# Refining a minibinder against a Vibrio TerB family protein

The target is a tellurite resistance TerB family protein from the Vibrio harveyi group, possibly a single domain of it. Its binding site is mostly helical, with nonpolar residues bordered by charged ones. The binder has 77 residues in three helices, and its third helix makes much of the contact. All structures and binding outcomes here come from computer prediction, not measurement.

Target sequence: AKADGHVDQHEMARIEQALTEMGADDHVRQLVHQELHKPLDPAEIARLATSPQQASEIYLASLIVADEQNFMEKAYLQELAKQLNLSPEVTYQLEAQLQ

Starting binder: SSDREIRRLLRALKALKRARGEERQEALRDFRESLREFIREFRKSPDDPHERALFRFILAVALARLVSIEDEEERRQ

Predicted starting complex, target first:
């Protein structure tokens, strides 16, 4: 299930405007659109990491955008940490960087 | 090299997340600039499909955060 449901049409239009203002070409736009329309799948996202450093970076990015009001988002982050093979000590340290 | 660009963008995202009061405007400006630089580097990135997928994910996350912040600020006006 998606952590925030799905990106609505209004949000997509705002993202398109930001991409234009930042000089993104059509290829970059298309890739971002594809990523934002994908269902959240922690196993798929975890496979992007090929090193412990990248695993930490993926978790941190996901943590920064997570909305703490939603129970599903907590479950998503817990599963992502598991799939990334992050220890509780590492996730604690990453979460502390945001306090 | 590619890890450097990811680290720079994540540093700016962290700073924005932690910023309070007047520091938030400066952090937002720094984040926007970091994001612009990231897009420039993404256009030059190698053809490695894994590296491109990672950059795409990070870019999508950063854009979603930027729009969420801007929507929140518009609602307060």
């Amino acid at each position: 299930a998606k952590a925030d449901g799905h990106v609505d049409q209004h949000e997509m239009a705002r993202i398109e405007q930001a991409l234009t203002e930042m000089g993104a070409d059509d290829h970059v736009r298309q890739l971002v659109h594809q990523e934002l329309h994908k269902p959240l799948d922690p196993a798929e996202i975890a496979r992007l990491a090929t090193s412990p450093q990248q695993a930490s970076e993926i978790y941190l990015a996901s943590l920064i955008v997570a909305d703490e009001q939603n129970f599903m988002e907590k479950a998503y982050l817990q599963e992502l940490a598991k799939q990334l093979n992050l220890s509780p000590e590492v996730t604690y340290q990453l979460e502390a960087q945001l306090q | 090299s590619s890890d450097r660009e990811i680290r720079r963008l994540l540093r700016a995202l962290k700073a924005l997340k932690r910023a309070r009061g007047e520091e938030r405007q400066e952090a937002l400006r720094d984040f926007r600039e970091s994001l612009r630089e990231f897009i420039r580097e993404f256009r030059k990135s190698p053809d490695d499909p894994h590296e491109r997928a990672l950059f795409r994910f990070i870019l999508a996350v950063a854009l979603a955060r930027l729009v969420s912040i801007e929507d929140e600020e518009e609602r307060r006006q």

Each design is made from, and compared with, the best binder so far, called the working design. Residues belong to the binder unless marked as the target's.

## 1. H50W, R56Y, E74D

Three substitutions in helix 3 come first: H50->W, R56->Y and E74->D. H50 hydrogen-bonds to target Q54 and the target L48 backbone, R56 forms a salt bridge with target E35, and E74 forms one with target R14.

The design is predicted to bind far worse. D74 keeps its bridge, Y56 loses its own, and W50 reaches target E57 and I58. Helix 1 loses contacts with target Q97 and L98, so the bulky rings may be shifting the binder.

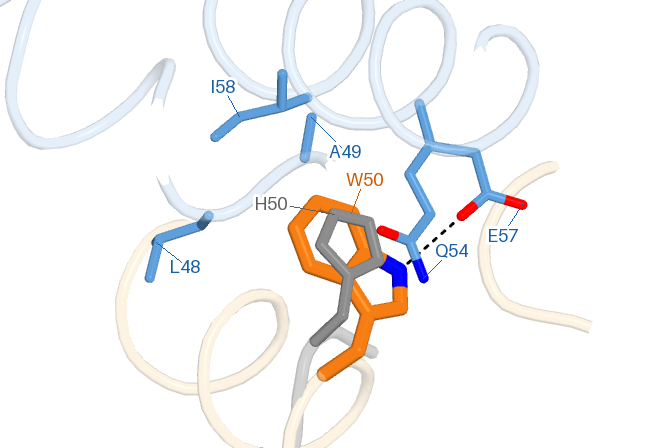
H50->W near target L48, Q54 and E57, with the old binder overlaid on the new pose, the old side chain gray, the new one orange and target residues blue. Dashes in these pictures mark polar contacts in a single prediction; the text goes by what most predictions agree on, which may be fewer bonds.

## 2. L13E, L35Y, F42W, L63T

L13->E, L35->Y, F42->W and L63->T all replace nonpolar contacts. L13 touches target I64, L35 target M22, F42 target V28 and L31, and L63 target I15, L19 and V32.

This combination comes out far behind in the prediction. Most partners remain, though W42 trades target V28 for H27. Polar groups against nonpolar surfaces and crowding by larger rings are both plausible causes.

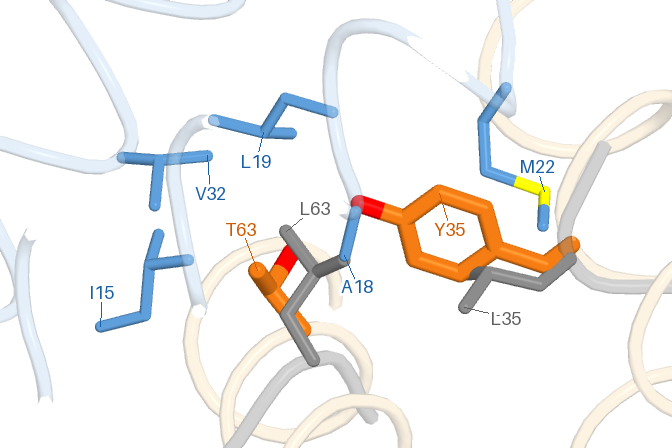
L63->T and L35->Y beside target I15, L19, M22 and V32.

## 3. D3N, R32Q, F57L, E74W

Here the substitutions are D3->N, R32->Q, F57->L and E74->W. D3 lies near the like-charged target E57, R32 rests on target M22, and E74 pairs with target R14. F57 sits among target E35, I45, L48 and I58.

The design is far inferior by the score, and no reliable complex emerges. Losing the ring at 57 could matter, but the four effects cannot be separated.

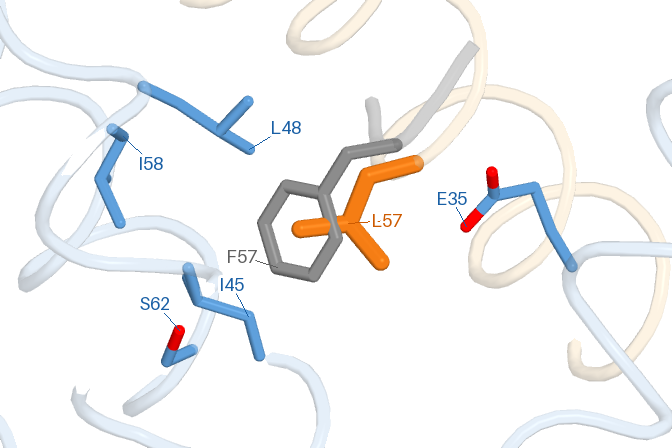
F57->L among target E35, I45, L48 and I58.

## 4. H50S

H50->S alone shortens the side chain that lies against target L48, A49 and T50 and hydrogen-bonds to target Q54.

The substitution is predicted to boost binding, and this becomes the working design. S50 has no lasting target contact, while R18 gains a hydrogen bond to the target Q97 backbone. A small residue may let the binder settle better, which would also fit the result with tryptophan in design 1.

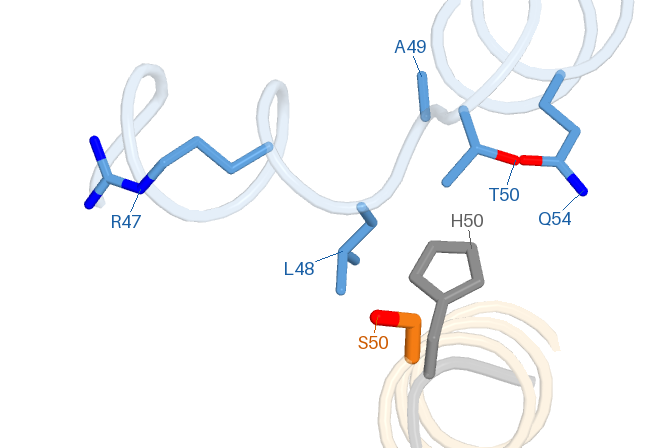
H50->S beside target L48, A49, T50 and Q54.

## 5. F57H

F57->H puts a smaller, polar ring in place of the one touching target I45, L48 and I58.

Histidine is predicted to be tolerated, with about the same result, so the working design keeps F57. H57 loses target I58 but hydrogen-bonds to target E35. That bond may offset the reduced nonpolar packing.

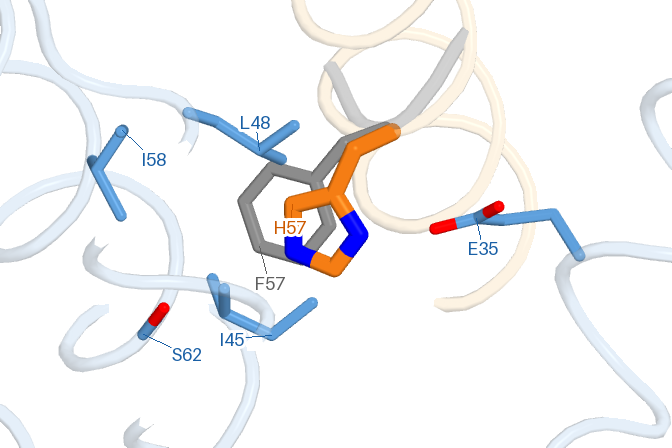
F57->H among target E35, I45, L48 and I58.

## 6. L13Q, F42I, A53L, L66M

This design combines L13->Q, F42->I, A53->L and L66->M. L13 lies on target I64, and F42 on target V28 and L31. A53 only grazes target L48, as L66 does target A18 and M22.

Predicted binding is far worse, and the binder's placement is uncertain. Weakened nonpolar packing at 13 and 42 is one possibility, but there are no dependable contacts to check.

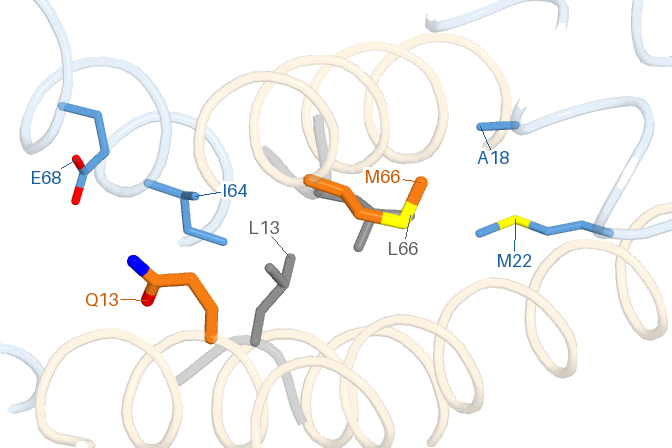
L13->Q and L66->M near target A18, M22 and I64.

## 7. I6Y, R32E, L35D

I6->Y enlarges a residue touching target E57, while R32->E and L35->D make two neighbors of target M22 acidic.

The set is predicted to be very damaging and yields no trustworthy pose. Carboxylates are costly to shield from water, so placing them against a methionine is a likely contributor.

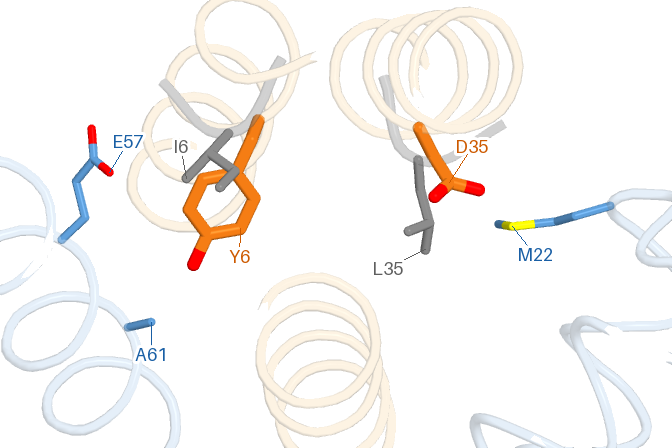
I6->Y and L35->D near target M22, E57 and A61, with the variant overlaid on the earlier pose.

## 8. L35Y, R36M, V61I

Next come L35->Y, R36->M and V61->I. Both L35 and R36 touch target M22, and V61 meets target A61 and V65.

The prediction puts this design far behind. Each new residue keeps its partners, but I39 moves from target M22 and A24 to V28, and K14 loses its hydrogen bond to target Q97. Added bulk may be displacing helix 2.

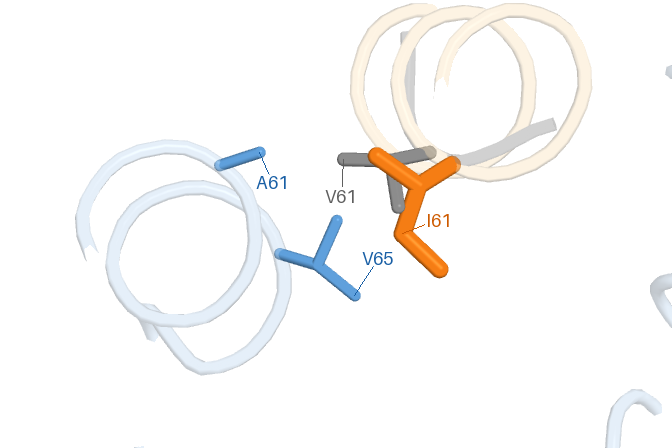
V61->I against target A61 and V65.

## 9. D3T

D3->T removes a charge from helix 1. In the working design, D3 hydrogen-bonds to target Q54 while sitting close to the acidic target E57.

The design is predicted to bind worse. T3 only brushes target E57 and loses the hydrogen bond, which apparently outweighs any relief from charge repulsion.

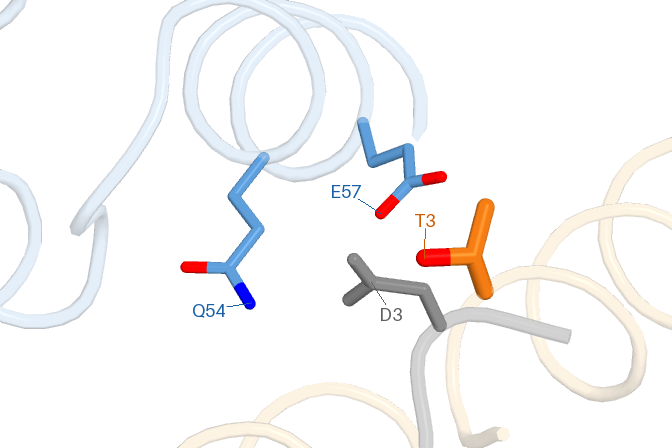
D3->T beside target Q54 and E57.

## 10. L13Y, F57L, E70D

L13->Y, F57->L and E70->D are made together. L13 contacts target I64, F57 contacts target I45, L48 and I58, and E70 lightly touches target R14.

By the score the result is far inferior, with no dependable binding arrangement. As in design 3, leucine replaces the ring at 57, making it a suspect, though it is never tested alone.

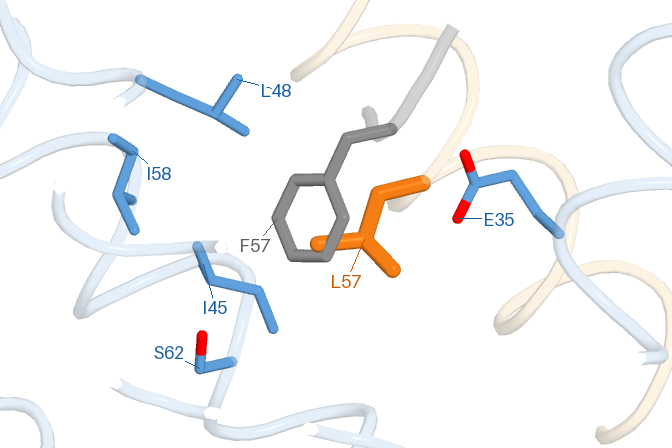
F57->L near target I45, L48 and I58.

## 11. L35F

L35->F exchanges the leucine on target M22 for a larger residue that is still nonpolar.

This single change is predicted to diminish binding sharply. F35 still touches target M22, but I39 no longer does. The position seems too tight for a ring, consistent with both designs carrying tyrosine here.

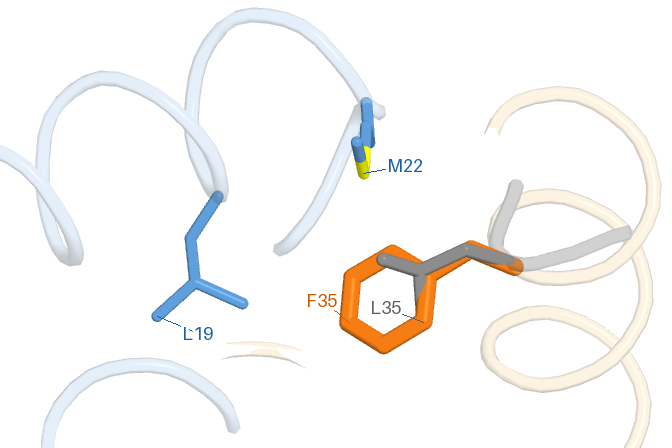
L35->F beside target L19 and M22.

## 12. A53L

A53->L extends a side chain that scarcely reaches target L48.

The design comes out behind in the prediction, although L53 now packs against target L48. The contacts do not explain the loss; the gap may simply be too narrow for leucine.

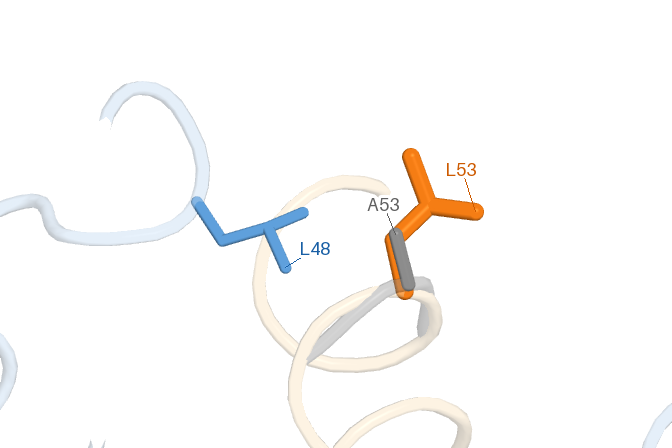
A53->L next to target L48.

## 13. Q25P, L54V, F57H, V61A

This design carries Q25->P, L54->V, F57->H and V61->A. Q25 has no persistent target contact, and L54 touches target Q54 and I58. F57 lies on target I45, L48 and I58, and V61 on target A61 and V65.

Predicted binding is about the same, so the working design stays. H57 again hydrogen-bonds to target E35, V54 trades target Q54 for L48, and A61 keeps only target V65. Helix 1 loses contacts around target E57 and Q97 but gains others at target I64 to A66, so the changes may cancel.

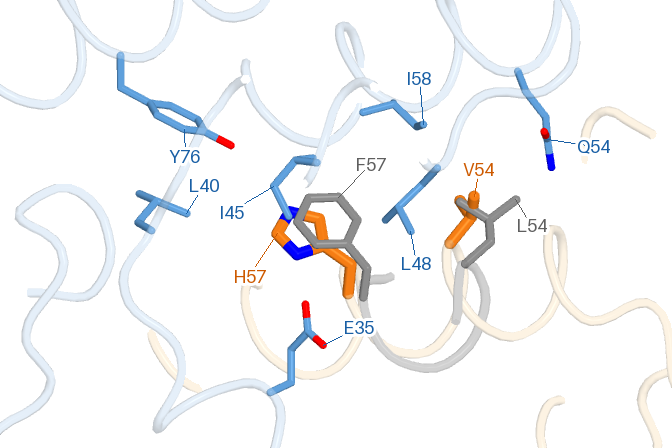
F57->H and L54->V among target E35, I45, L48 and I58.

## 14. R11F, I39V, R56T

R11->F, I39->V and R56->T alter one residue in each helix. R11 makes no regular target contact, and I39 touches target M22 and A24. R56 lies on target L31 and bridges to target E35, but is also near the positive target K38.

The trio is predicted to be advantageous, and all three substitutions enter the working design. F11 shows no stable contact here, V39 keeps its partners, and T56 packs on target L31 and E35. R52 also reaches target L31. Closer packing or less repulsion from target K38 may repay the lost salt bridge, though no single substitution can be credited.

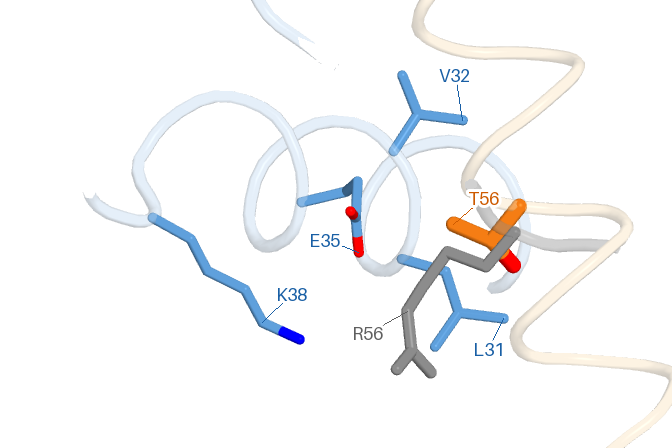
R56->T near target L31, E35 and K38.

## 15. L13V, R18K, R36K, E70Q

The substitutions are L13->V, R18->K, R36->K and E70->Q. L13 touches target I64, R18 hydrogen-bonds to the target Q97 backbone, and R36 rests on target M22. In this working design, E70 forms a salt bridge with target R14.

The design is predicted to bind worse. V13, K18 and K36 retain their partners, and K18 also bonds to the target Q99 backbone, but Q70 hardly reaches target R14. The lost charge pair is a plausible cause.

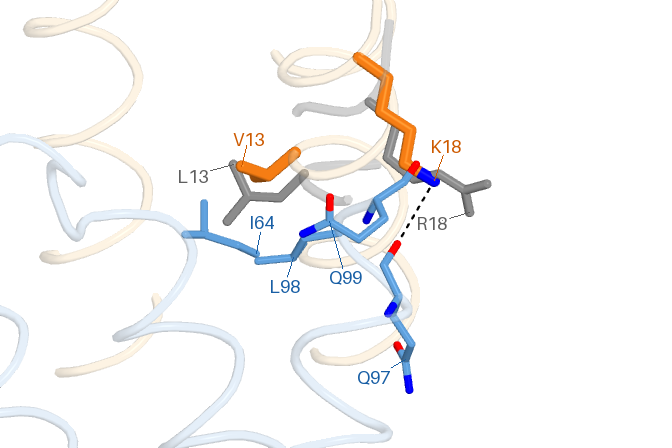
R18->K and L13->V near target I64, Q97, L98 and Q99.

## 16. L63W

L63->W places a large ring where leucine meets target I15, L19 and V32.

Tryptophan is predicted to be very damaging. It hydrogen-bonds to the target I15 backbone and reaches target A18 and M22, but leaves V32. V39 also loses target M22, and R52 loses target L31. The ring probably disturbs the surrounding fit.

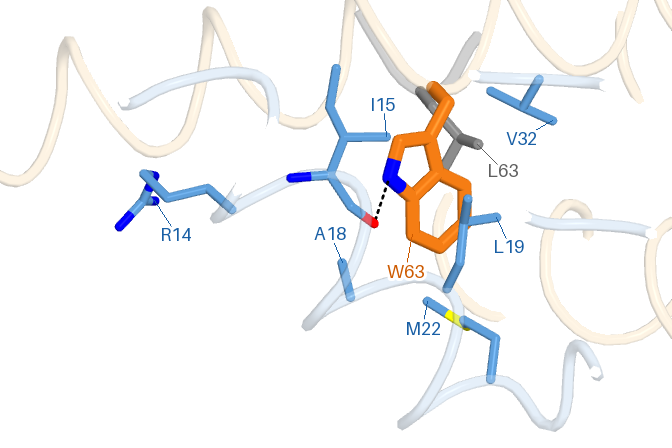
L63->W among target I15, A18, L19, M22 and V32.

## 17. R18S, R32F, R65E, S68R

R18->S, R32->F, R65->E and S68->R are combined. R18 bonds to the target Q97 backbone and touches target L98. R32 now just skims target M22, R65 lies on target V65, and S68 has no consistent partner.

The design comes out ahead in the prediction, and all four substitutions join the working design. F32 packs on target M22, E65 stays on target V65, and neither S18 nor R68 holds a target contact. R7 gains a salt bridge with target E57, and L10 reaches target I64. An aromatic ring suits methionine, so F32 may contribute, but its effect is not isolated.

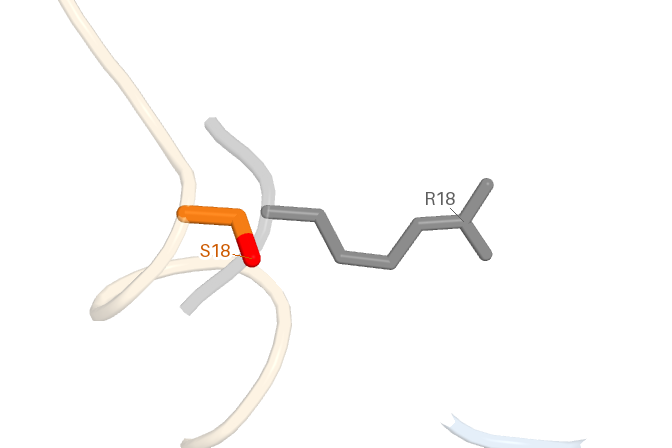
R18->S with the old binder overlaid on the new pose and no target residue near enough to draw.

## 18. F11L, R52H, T56D, E70Q

This design makes F11->L, R52->H, T56->D and E70->Q. F11 now packs on target Q97 and L98. R52 touches target L31, T56 touches target L31 and E35, and E70 pairs with target R14.

Binding is predicted to be far worse. L11 and H52 lose their contacts, Q70 gives up the salt bridge, and D56 puts negative charge beside target E35. Repulsion and lost contacts probably add together.

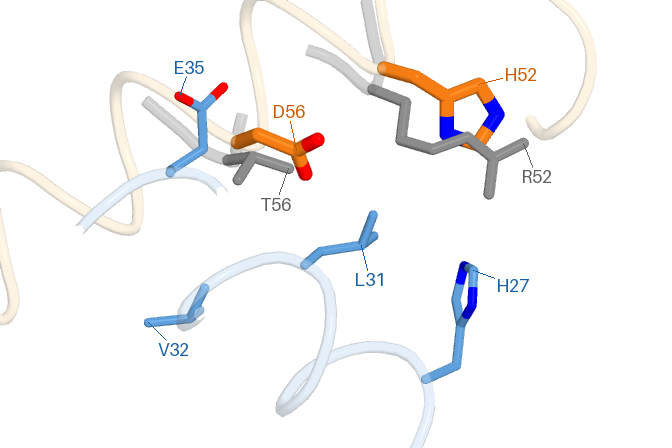
T56->D and R52->H near target H27, L31 and E35.

## The resulting binder

Design 17 is the best overall. It is predicted to bind far better than the start, with a confidently modelled interface, and carries R11->F, R18->S, R32->F, I39->V, H50->S, R56->T, R65->E and S68->R.

Final binder: SSDREIRRLLFALKALKSARGEERQEALRDFFESLREFVREFRKSPDDPSERALFTFILAVALAELVRIEDEEERRQ

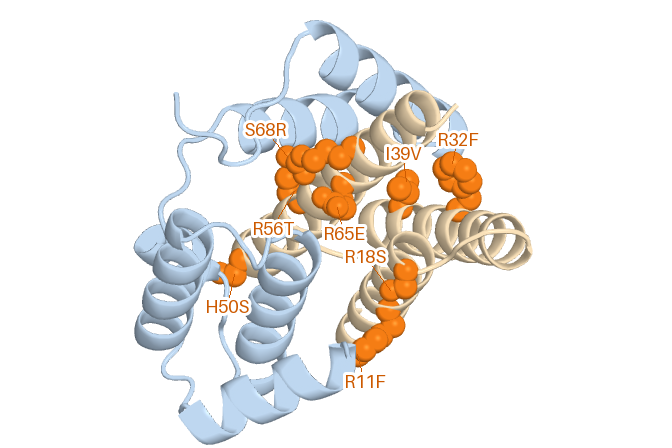
The final complex, with the target pale blue, the binder pale orange and side chains that differ from the start shown as orange spheres.

## What the predictions favor

The predictions favor nonpolar side chains of the right size. Leucine suits position 35 on target M22 and position 63 on target I15 and L19. At 57, against target I45, L48 and I58, phenylalanine and histidine do about equally well. Positions 50 and 53 favor small residues.

Evidence from combined substitutions is less certain. It supports keeping L13 on target I64 and F42 on target V28 and L31, with phenylalanine at 32 beside target M22 and a compact, neutral residue at 56.

At the edges, the best model pairs E70 and D71 with target R14, and R7 with target E57. Aspartate is preferred to threonine at 3 despite the nearby like charge.

The clearest things to avoid are the bulky replacements tested at 35, 53 and 63, which all lower predicted binding even while touching the target. Acidic residues beside target M22 or E35 also look unfavorable, though they are tested only in combination.